Client: The target is L-aspartate-beta-decarboxylase from Pseudomonadota.

Target sequence: MDLEDNYKEACKRIIRERFNTLYENMGITVEEDKDRVDYYTLLELDTLGGKLYGDEFVEWFKASNKGKDFLFRLAHETGVILLPGKGFDVVHASVRVSLANLTHHEYELIGRETRRVLDEYFQEFMAQ

Starting minibinder: PSYIERLRQRLMATDDEEEFARLLVMIALDRLPETGQINIINLDDEEEPGLAVQRLEDGRYVIRSDSAFLARIVRAAARRR

Here is the predicted structure of the unmutated complex.
Amino acid sequence: MDLEDNYKEACKRIIRERFNTLYENMGITVEEDKDRVDYYTLLELDTLGGKLYGDEFVEWFKASNKGKDFLFRLAHETGVILLPGKGFDVVHASVRVSLANLTHHEYELIGRETRRVLDEYFQEFMAQ
Amino acid sequence: PSYIERLRQRLMATDDEEEFARLLVMIALDRLPETGQINIINLDDEEEPGLAVQRLEDGRYVIRSDSAFLARIVRAAARRR
Repeated sequence: MDLEDNYKEACKRIIRERFNTLYENMGITVEEDKDRVDYYTLLELDTLGGKLYGDEFVEWFKASNKGKDFLFRLAHETGVILLPGKGFDVVHASVRVSLANLTHHEYELIGRETRRVLDEYFQEFMAQ
Repeated sequence: PSYIERLRQRLMATDDEEEFARLLVMIALDRLPETGQINIINLDDEEEPGLAVQRLEDGRYVIRSDSAFLARIVRAAARRR
């Protein structure tokens, strides 16, 4: 065990903190799907919407390609740019967030602004 | 339609990942006169780790990306008048 092992553990700790910061600022509890710490996380907007608002919202959200509109609204209203995950042609709103390259404050901001825009869609769903 | 609505229409219509990314950057930069800041660009590309753009108070941009392509897109979009 040497400096390389200590470096790897420090990196894992930082990535875990960023993961927690992101989801805590969305107000969502997420159990990790993996035994290892990945340098990215997938924001599955359908899954998040289901946890936050229930299945009826998710059905409404999926019905009209809201994923692209979510990314547009997020960029325009908040200045936060997130892109679809791999397989750009996927119509559901699946977003891959790199945990490797932003500051703690930036993950707080992504979490808060993602939640705020989702709440706006929920208000639209409730007002229909 | 307004400039932002034209960007939205192009965004909804495109199947090209590079054009999609460029349009999102242009959409976020449209906010600069109102907000004074682009907050974050997080581009999940294994060859090109996330990109962050922040406008400084003196009007310059800080662009954090290993990707020459994405950095070029942001710089070109930021130079619009």

Consultant: The structures and every effect on binding are computed, reflecting how a prediction model judges the interface rather than any measurement.

Client: What does T14L/D15N/L43Y do to the binder?

Consultant: Binder T14 hydrogen-bonds through its backbone to target K68, D15 grazes target F88, and L43 rests on target L83. The variant is predicted to bind worse, so the start remains the current lead. The loop contacts persist, but Y43 leaves L83 and only brushes target R96, a possible cause.

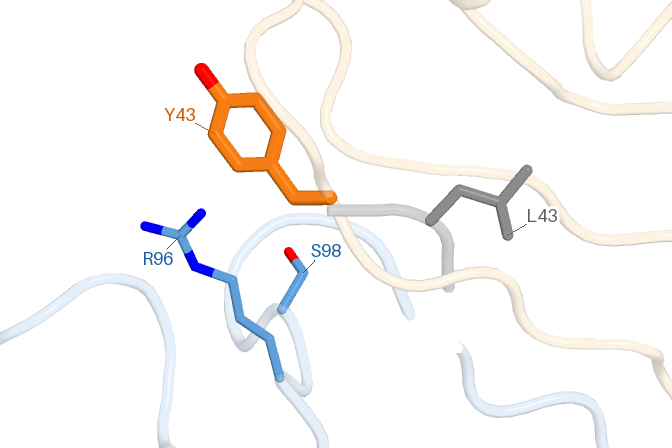
L43Y near target R96 and S98, with the old binder overlaid on the new pose (old side chain gray, new orange, target blue). Only one of the repeated predictions is pictured each time, with dashes for its possible hydrogen bonds; the discussion ignores those that don't recur across predictions.

Client: And E17Y/N42V/L51Y? E17 touches target F88, N42 grazes target L83 and S98, and L51 has no steady partner.

Consultant: Predicted affinity increases, making this the current lead. Y17 covers target L83 through K86 and hydrogen-bonds to the P84 backbone. Y51 hydrogen-bonds to target N101 and touches L102, while V42 makes only light contact. The tyrosines plausibly bury more surface, though neither is tested alone.

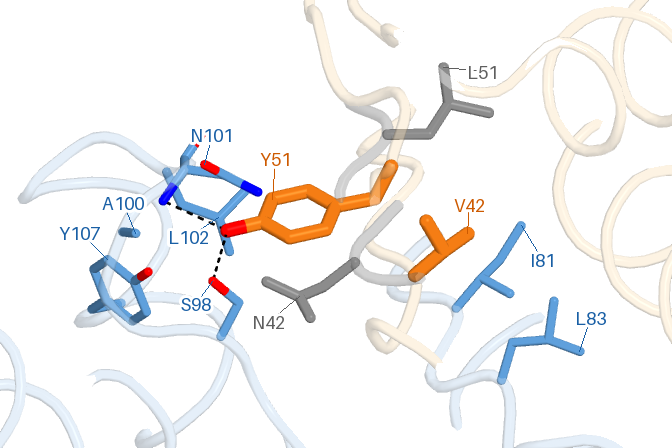
N42V and L51Y with target I81, L83, N101 and L102.

Client: What about N39I/L43M/E46D? N39 pairs with target G79's backbone and touches L109, L43 meets target L83, P84, V95 and R96, and E46 is free.

Consultant: These are expected to help and join the current lead. I39 adds backbone pairing with target I81 and packs against E106, L109 and I110. M43 pairs with target L83 and G85, and D46 stays free. Fuller strand pairing and nonpolar burial may explain it.

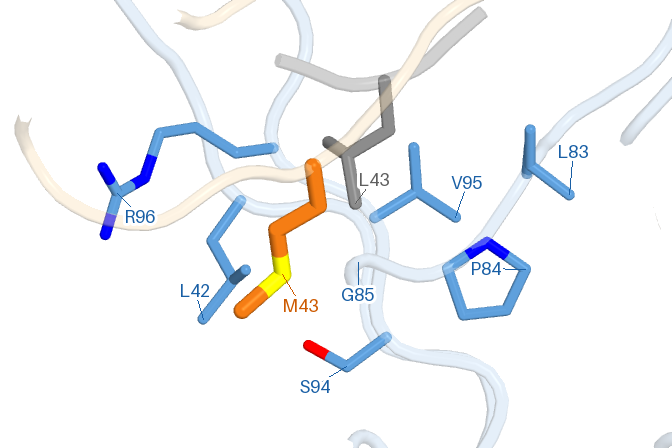
L43M with target L83, G85 and R96, the old binder overlaid on the new pose.

Client: Next is F20W/D30N/I39T. F20 lies against target K68, L71, L83 and V90, D30 grazes target H76, and I39 sits as described.

Consultant: Predicted affinity decreases sharply. T39 keeps its pairing but loses target E106 and L109, W20 trades L83 and V90 for F88, and N30 has no partner. Lost hydrophobic packing is a likely contributor.

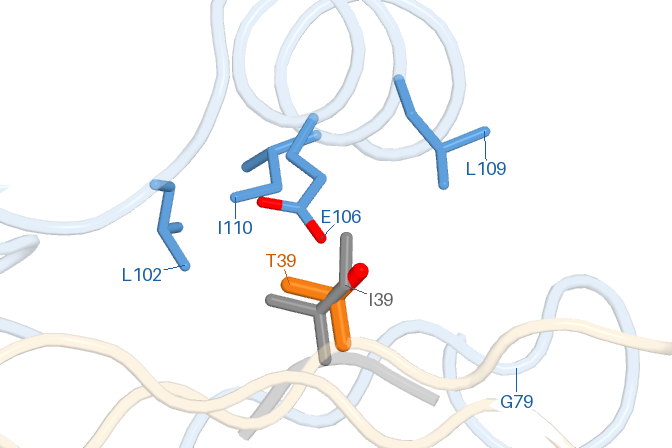
I39T with target G79, E106, L109 and I110.

Client: How does A28D/R64H fare? A28 sits against target A75 and I81, and R64 forms a salt bridge with target E106.

Consultant: It is predicted to bind much worse, with no reliable pose from which to read contacts. Burying an acid on a nonpolar patch could be costly, as could giving up the bridge.

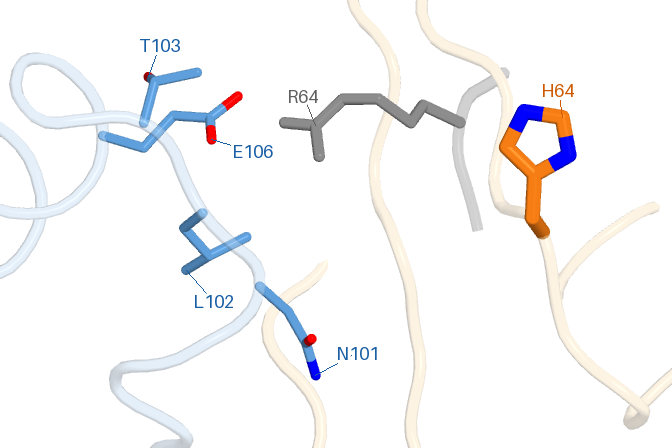
R64H near target E106, with the variant overlaid on the earlier pose.

Client: And Y17N/R31F/Q37S? Y17 covers target L83 through K86, R31 hydrogen-bonds to target H76, and Q37 skims target T78, G79, H105 and E106.

Consultant: This is expected to hurt badly. N17 touches only target F88, F31 stays on H76 but cannot hydrogen-bond, and S37 loses contact. Reduced coverage and lost hydrogen bonds may both matter.

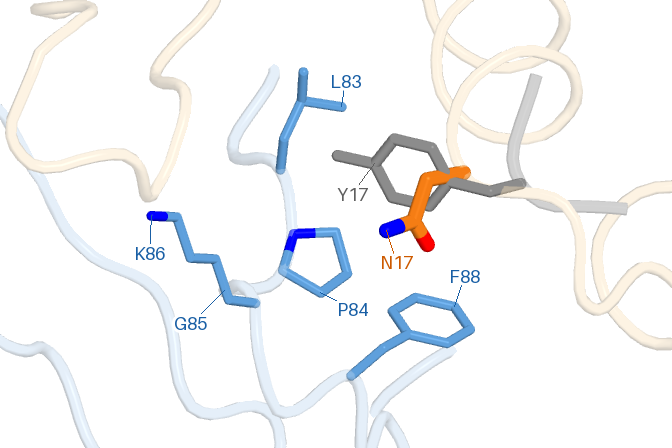
Y17N with target L83 through K86 and F88.

Client: What of I27K/I41Y? I27 contacts target F72, A75 and H76. I41 pairs with target I81 and L83, amid L82, V97, L102 and I110.

Consultant: Predicted affinity falls steeply. K27 loses A75, while Y41 keeps the same partners. Charge on the nonpolar helix face or a ring crowding the pocket might be responsible.

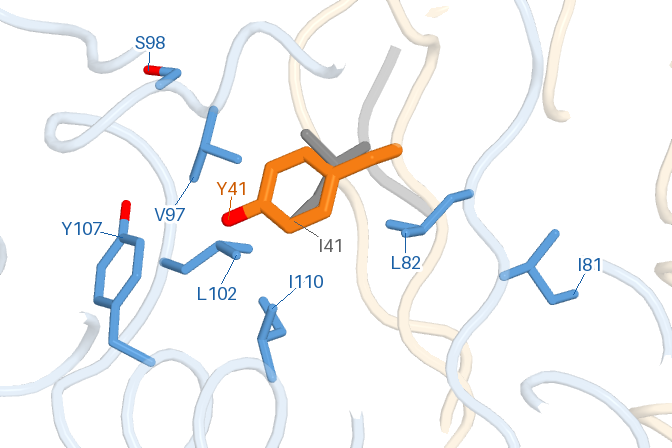
I41Y among target L82, V97, L102 and I110.

Client: The next step is I4L/R8E/V25F. I4 touches target F72 and H76, R8 bridges to target D69 and touches F72, and V25 meets target I81.

Consultant: That is predicted to bind worse. L4 and F25 keep their partners, but E8 puts a negative charge beside D69, probably turning attraction into repulsion.

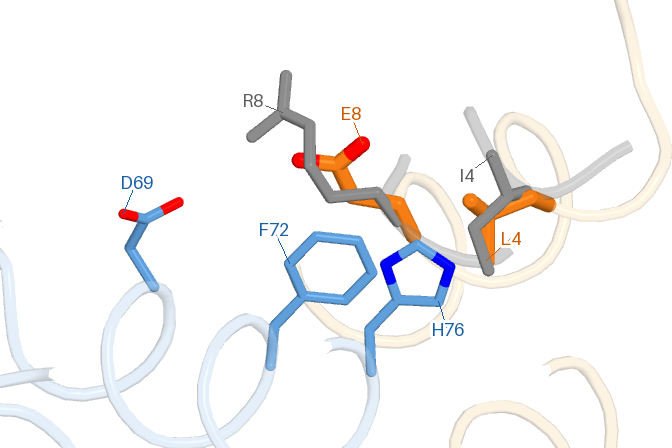
R8E and I4L with target D69, F72 and H76.

Client: And R8V/A21Y, where R8 has that bridge and A21 rests on target L83?

Consultant: Predicted affinity drops greatly, and no dependable pose emerges. Valine cannot form the bridge and tyrosine may not fit alanine's space, but both explanations are inferences.

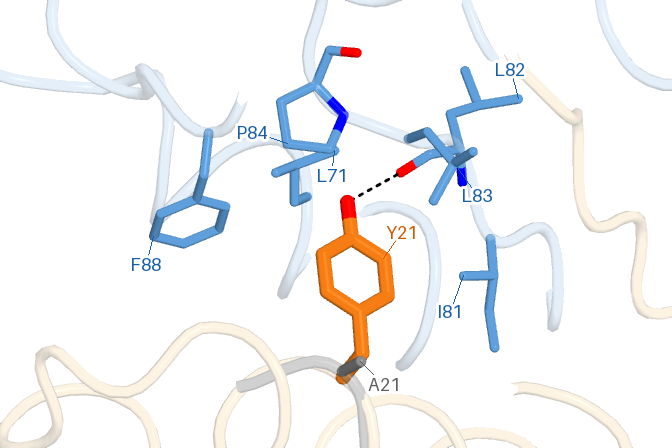
A21Y with target I81, L83 and P84.

Client: What about M12Q/Y17E/M43A? M12 touches target K68 and D69, Y17 covers target L83 through K86, and M43 pairs with L83 and G85 beside P84, V95 and R96.

Consultant: These are expected to hurt. Q12 keeps its backbone bond to K68 but loses D69, E17 reaches only target F88, and A43 retains only R96. The thinner interface probably accounts for it.

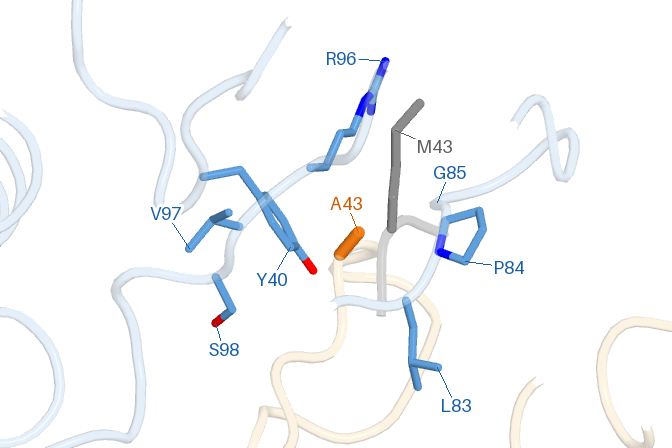
M43A with target L83, P84, G85 and R96.

Client: And L11K/L32W/Q37K? L11 packs on target F72 and bonds through its backbone to K68, L32 touches target G79, and Q37 makes glancing contacts.

Consultant: The variant is predicted to bind far worse. W32 hydrogen-bonds to target H76's backbone and K37 bridges to E106, but K11 disengages and binder M12 loses its bond to K68. The new polar contacts apparently cannot offset a loosened first helix.

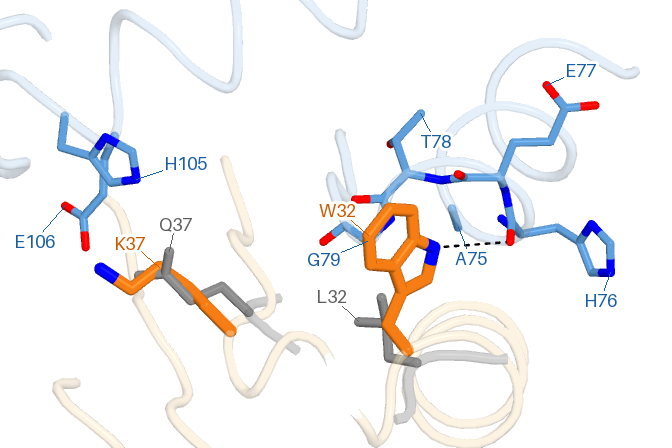
L32W and Q37K with target H76, E77, T78 and E106.

Client: How about D30S/M43H? D30 grazes target H76, and M43 pairs with target L83 and G85.

Consultant: Predicted affinity decreases. S30 changes little, H43 pairs only with L83, and binder Y17 and F20 both slip off L83. That disturbed packing may be the cost.

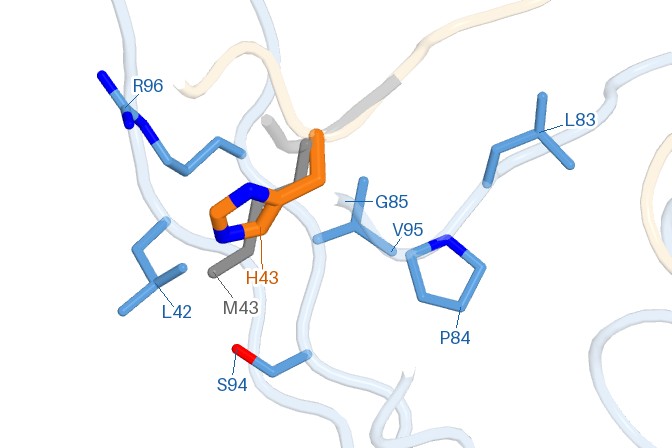
M43H with target L83, G85, V95 and R96.

Client: And Y17D/Q37L, with Y17 on target L83 through K86 and Q37 only skimming the surface?

Consultant: It is expected to hurt. D17 just brushes target G85 and K86, and L37 brushes G79. A short acid seems a poor substitute for the ring's coverage.

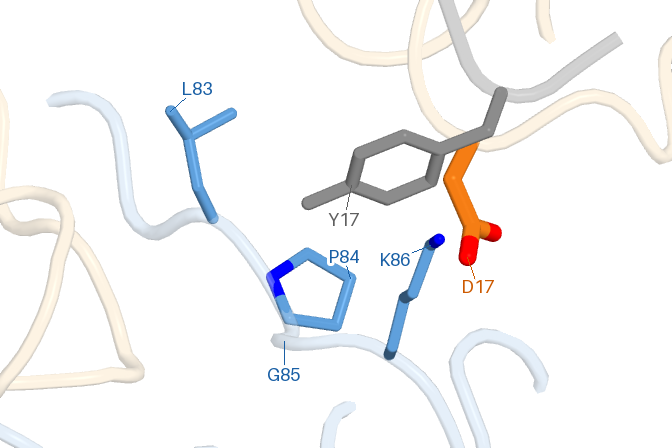
Y17D with target L83 through K86.

Client: What does Y17F/A21L/I27H do? Y17 and A21 both touch target L83, and I27 lies on target F72, A75 and H76.

Consultant: It is predicted to bind worse. F17 shifts to target F88, L21 stays on L83, and H27 hydrogen-bonds to H76 but loses A75. Binder A28 also leaves A75 and I81, suggesting the helix sits less snugly. No single replacement can be blamed.

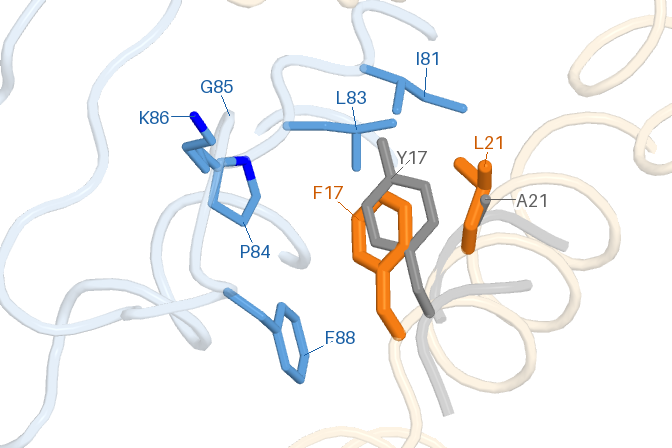
Y17F and A21L with target L83, P84 and F88.

Client: And V42N/Y51F? V42 touches target L83, and Y51 now only grazes target L102.

Consultant: Predicted affinity is essentially unchanged, so the current lead stands. N42 still touches L83, and F51 has no steady partner. Neither valine nor the tyrosine hydroxyl appears essential here.

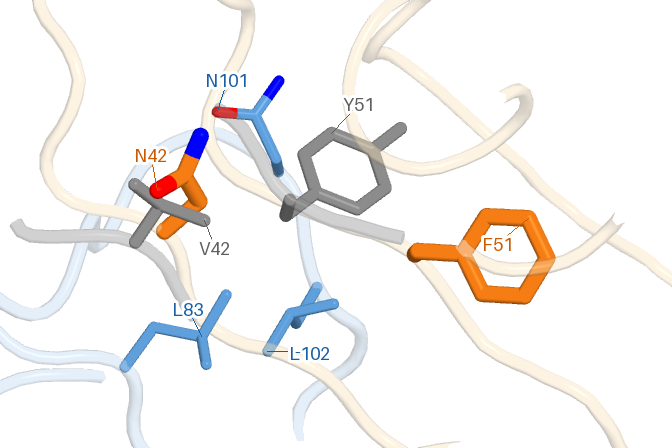
V42N and Y51F with target L83, N101 and L102.

Client: What about A28V/R31H? A28 meets target A75 and I81, and R31 hydrogen-bonds to target H76.

Consultant: The pair is expected to hurt. Both keep those contacts and V28 adds target G79, yet binder Y17, L24 and I27 lose L83, L71 and A75 respectively. Valine's bulk may nudge the helix away.

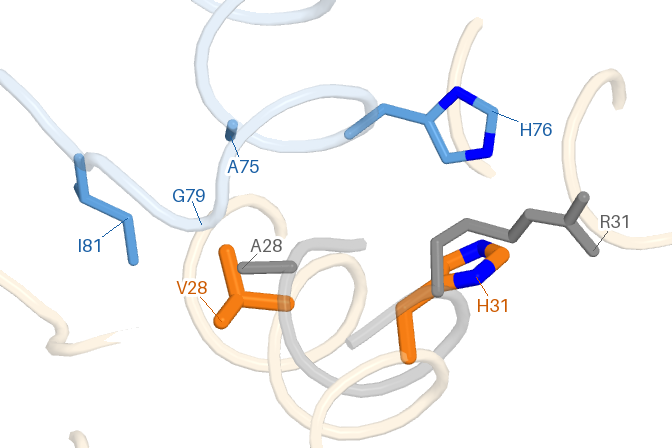
A28V and R31H with target A75, H76, G79 and I81.

Client: And I38K/M43L? I38 touches target I81, while M43 pairs with target L83 and G85 and packs on P84, V95 and R96.

Consultant: This is predicted to bind better and becomes the current lead. K38 touches target G79, and L43 keeps just the L83 pairing and R96. Binder Y17 and F20 gain target F88, but the contacts do not clearly explain the improvement.

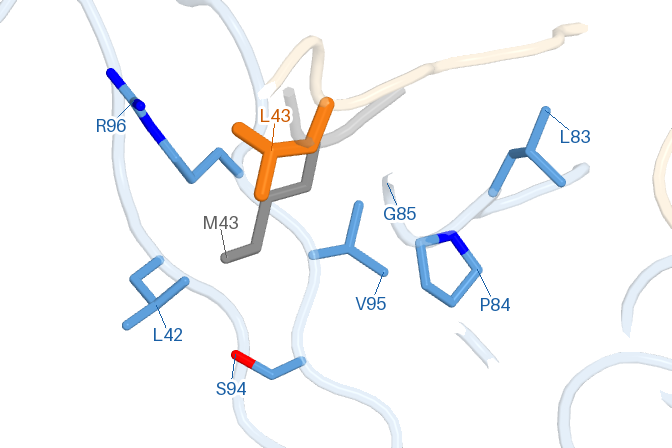
M43L with target L83, G85, V95 and R96.

Client: How does Y17L/V53R/L70A fare? Y17 covers target L83, P84, G85 and F88, V53 grazes target L102 and E106, and L70 grazes L83.

Consultant: Predicted affinity decreases greatly. L17 holds only P84, while R53 and A70 have no steady partners. Less coverage may contribute, and the latter replacements could disturb the binder's own fold.

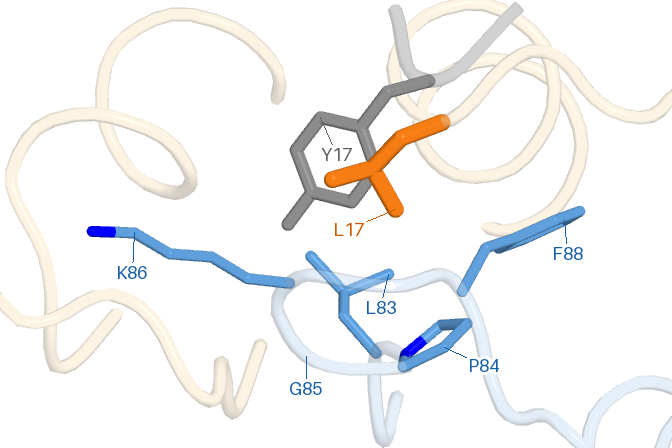
Y17L with target L83, P84, G85 and F88.

Client: And Y17F/K38P? Y17 has those contacts plus its hydrogen bond to target P84's backbone, and K38 touches target G79.

Consultant: These are expected to help and enter the current lead. F17 rests on target L83 and G85, P38 meets L109, and binder Q37 gains hydrogen bonds to target E113 and the T78 backbone. Proline may organize that loop. Given the earlier step with F17, its effect is uncertain, but the hydroxyl looks dispensable here.

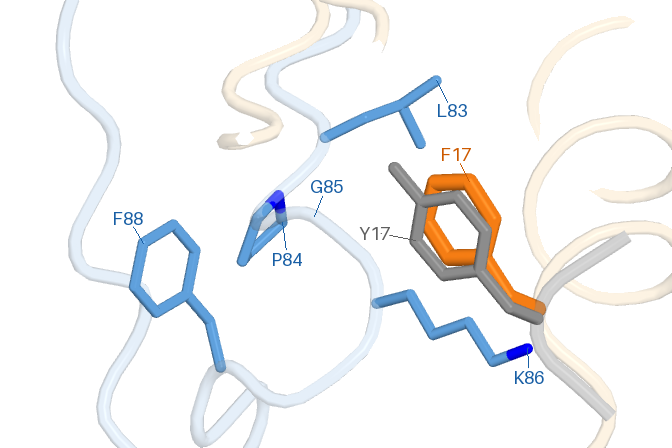
Y17F with target L83, P84, G85 and F88.

Client: Which design comes out best?

Consultant: That last one, predicted to bind far better than the start, with a confidently modelled interface. It carries E17F/I38P/N39I/N42V/E46D/L51Y.

Final sequence: PSYIERLRQRLMATDDFEEFARLLVMIALDRLPETGQPIIIVLDDDEEPGYAVQRLEDGRYVIRSDSAFLARIVRAAARRR

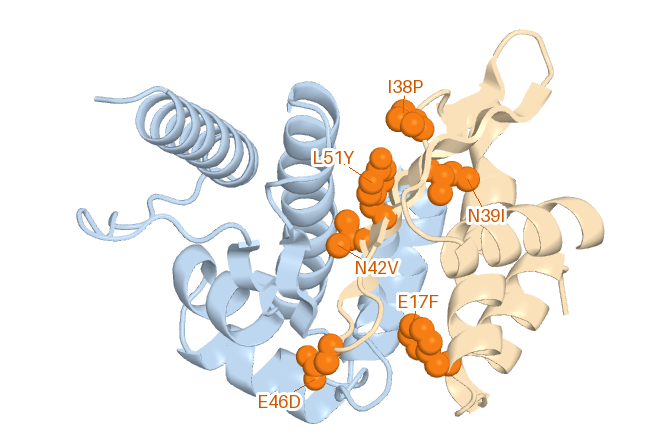
The final complex, target pale blue and binder pale orange, with changed side chains as orange spheres.

Client: So what does this target want?

Consultant: The predictions favor a binder strand paired along target G79 to G85. In the final model, binder I40, V42 and D44 do that pairing, one position along from the earlier I39, I41 and M43. Nonpolar side chains suit the patch around target L82, V97, L109 and I110. Nearby, binder D44 and D46 bridge to target R96, R64 bridges to E106, and Q37 bonds to E113 beside P38.

On the helices, they favor hydrophobic binder L11, F20, L24 and I27 across target L71, F72, A75 and I81, an aromatic at 17 over L83 and G85, and small residues at 21 and 28. Since replacements come in groups, the warnings are tentative: avoid charge at binder 11, 27 or 28, an acid facing target D69, short polar residues at 17, and extra bulk at 20, 21, 28 or 41.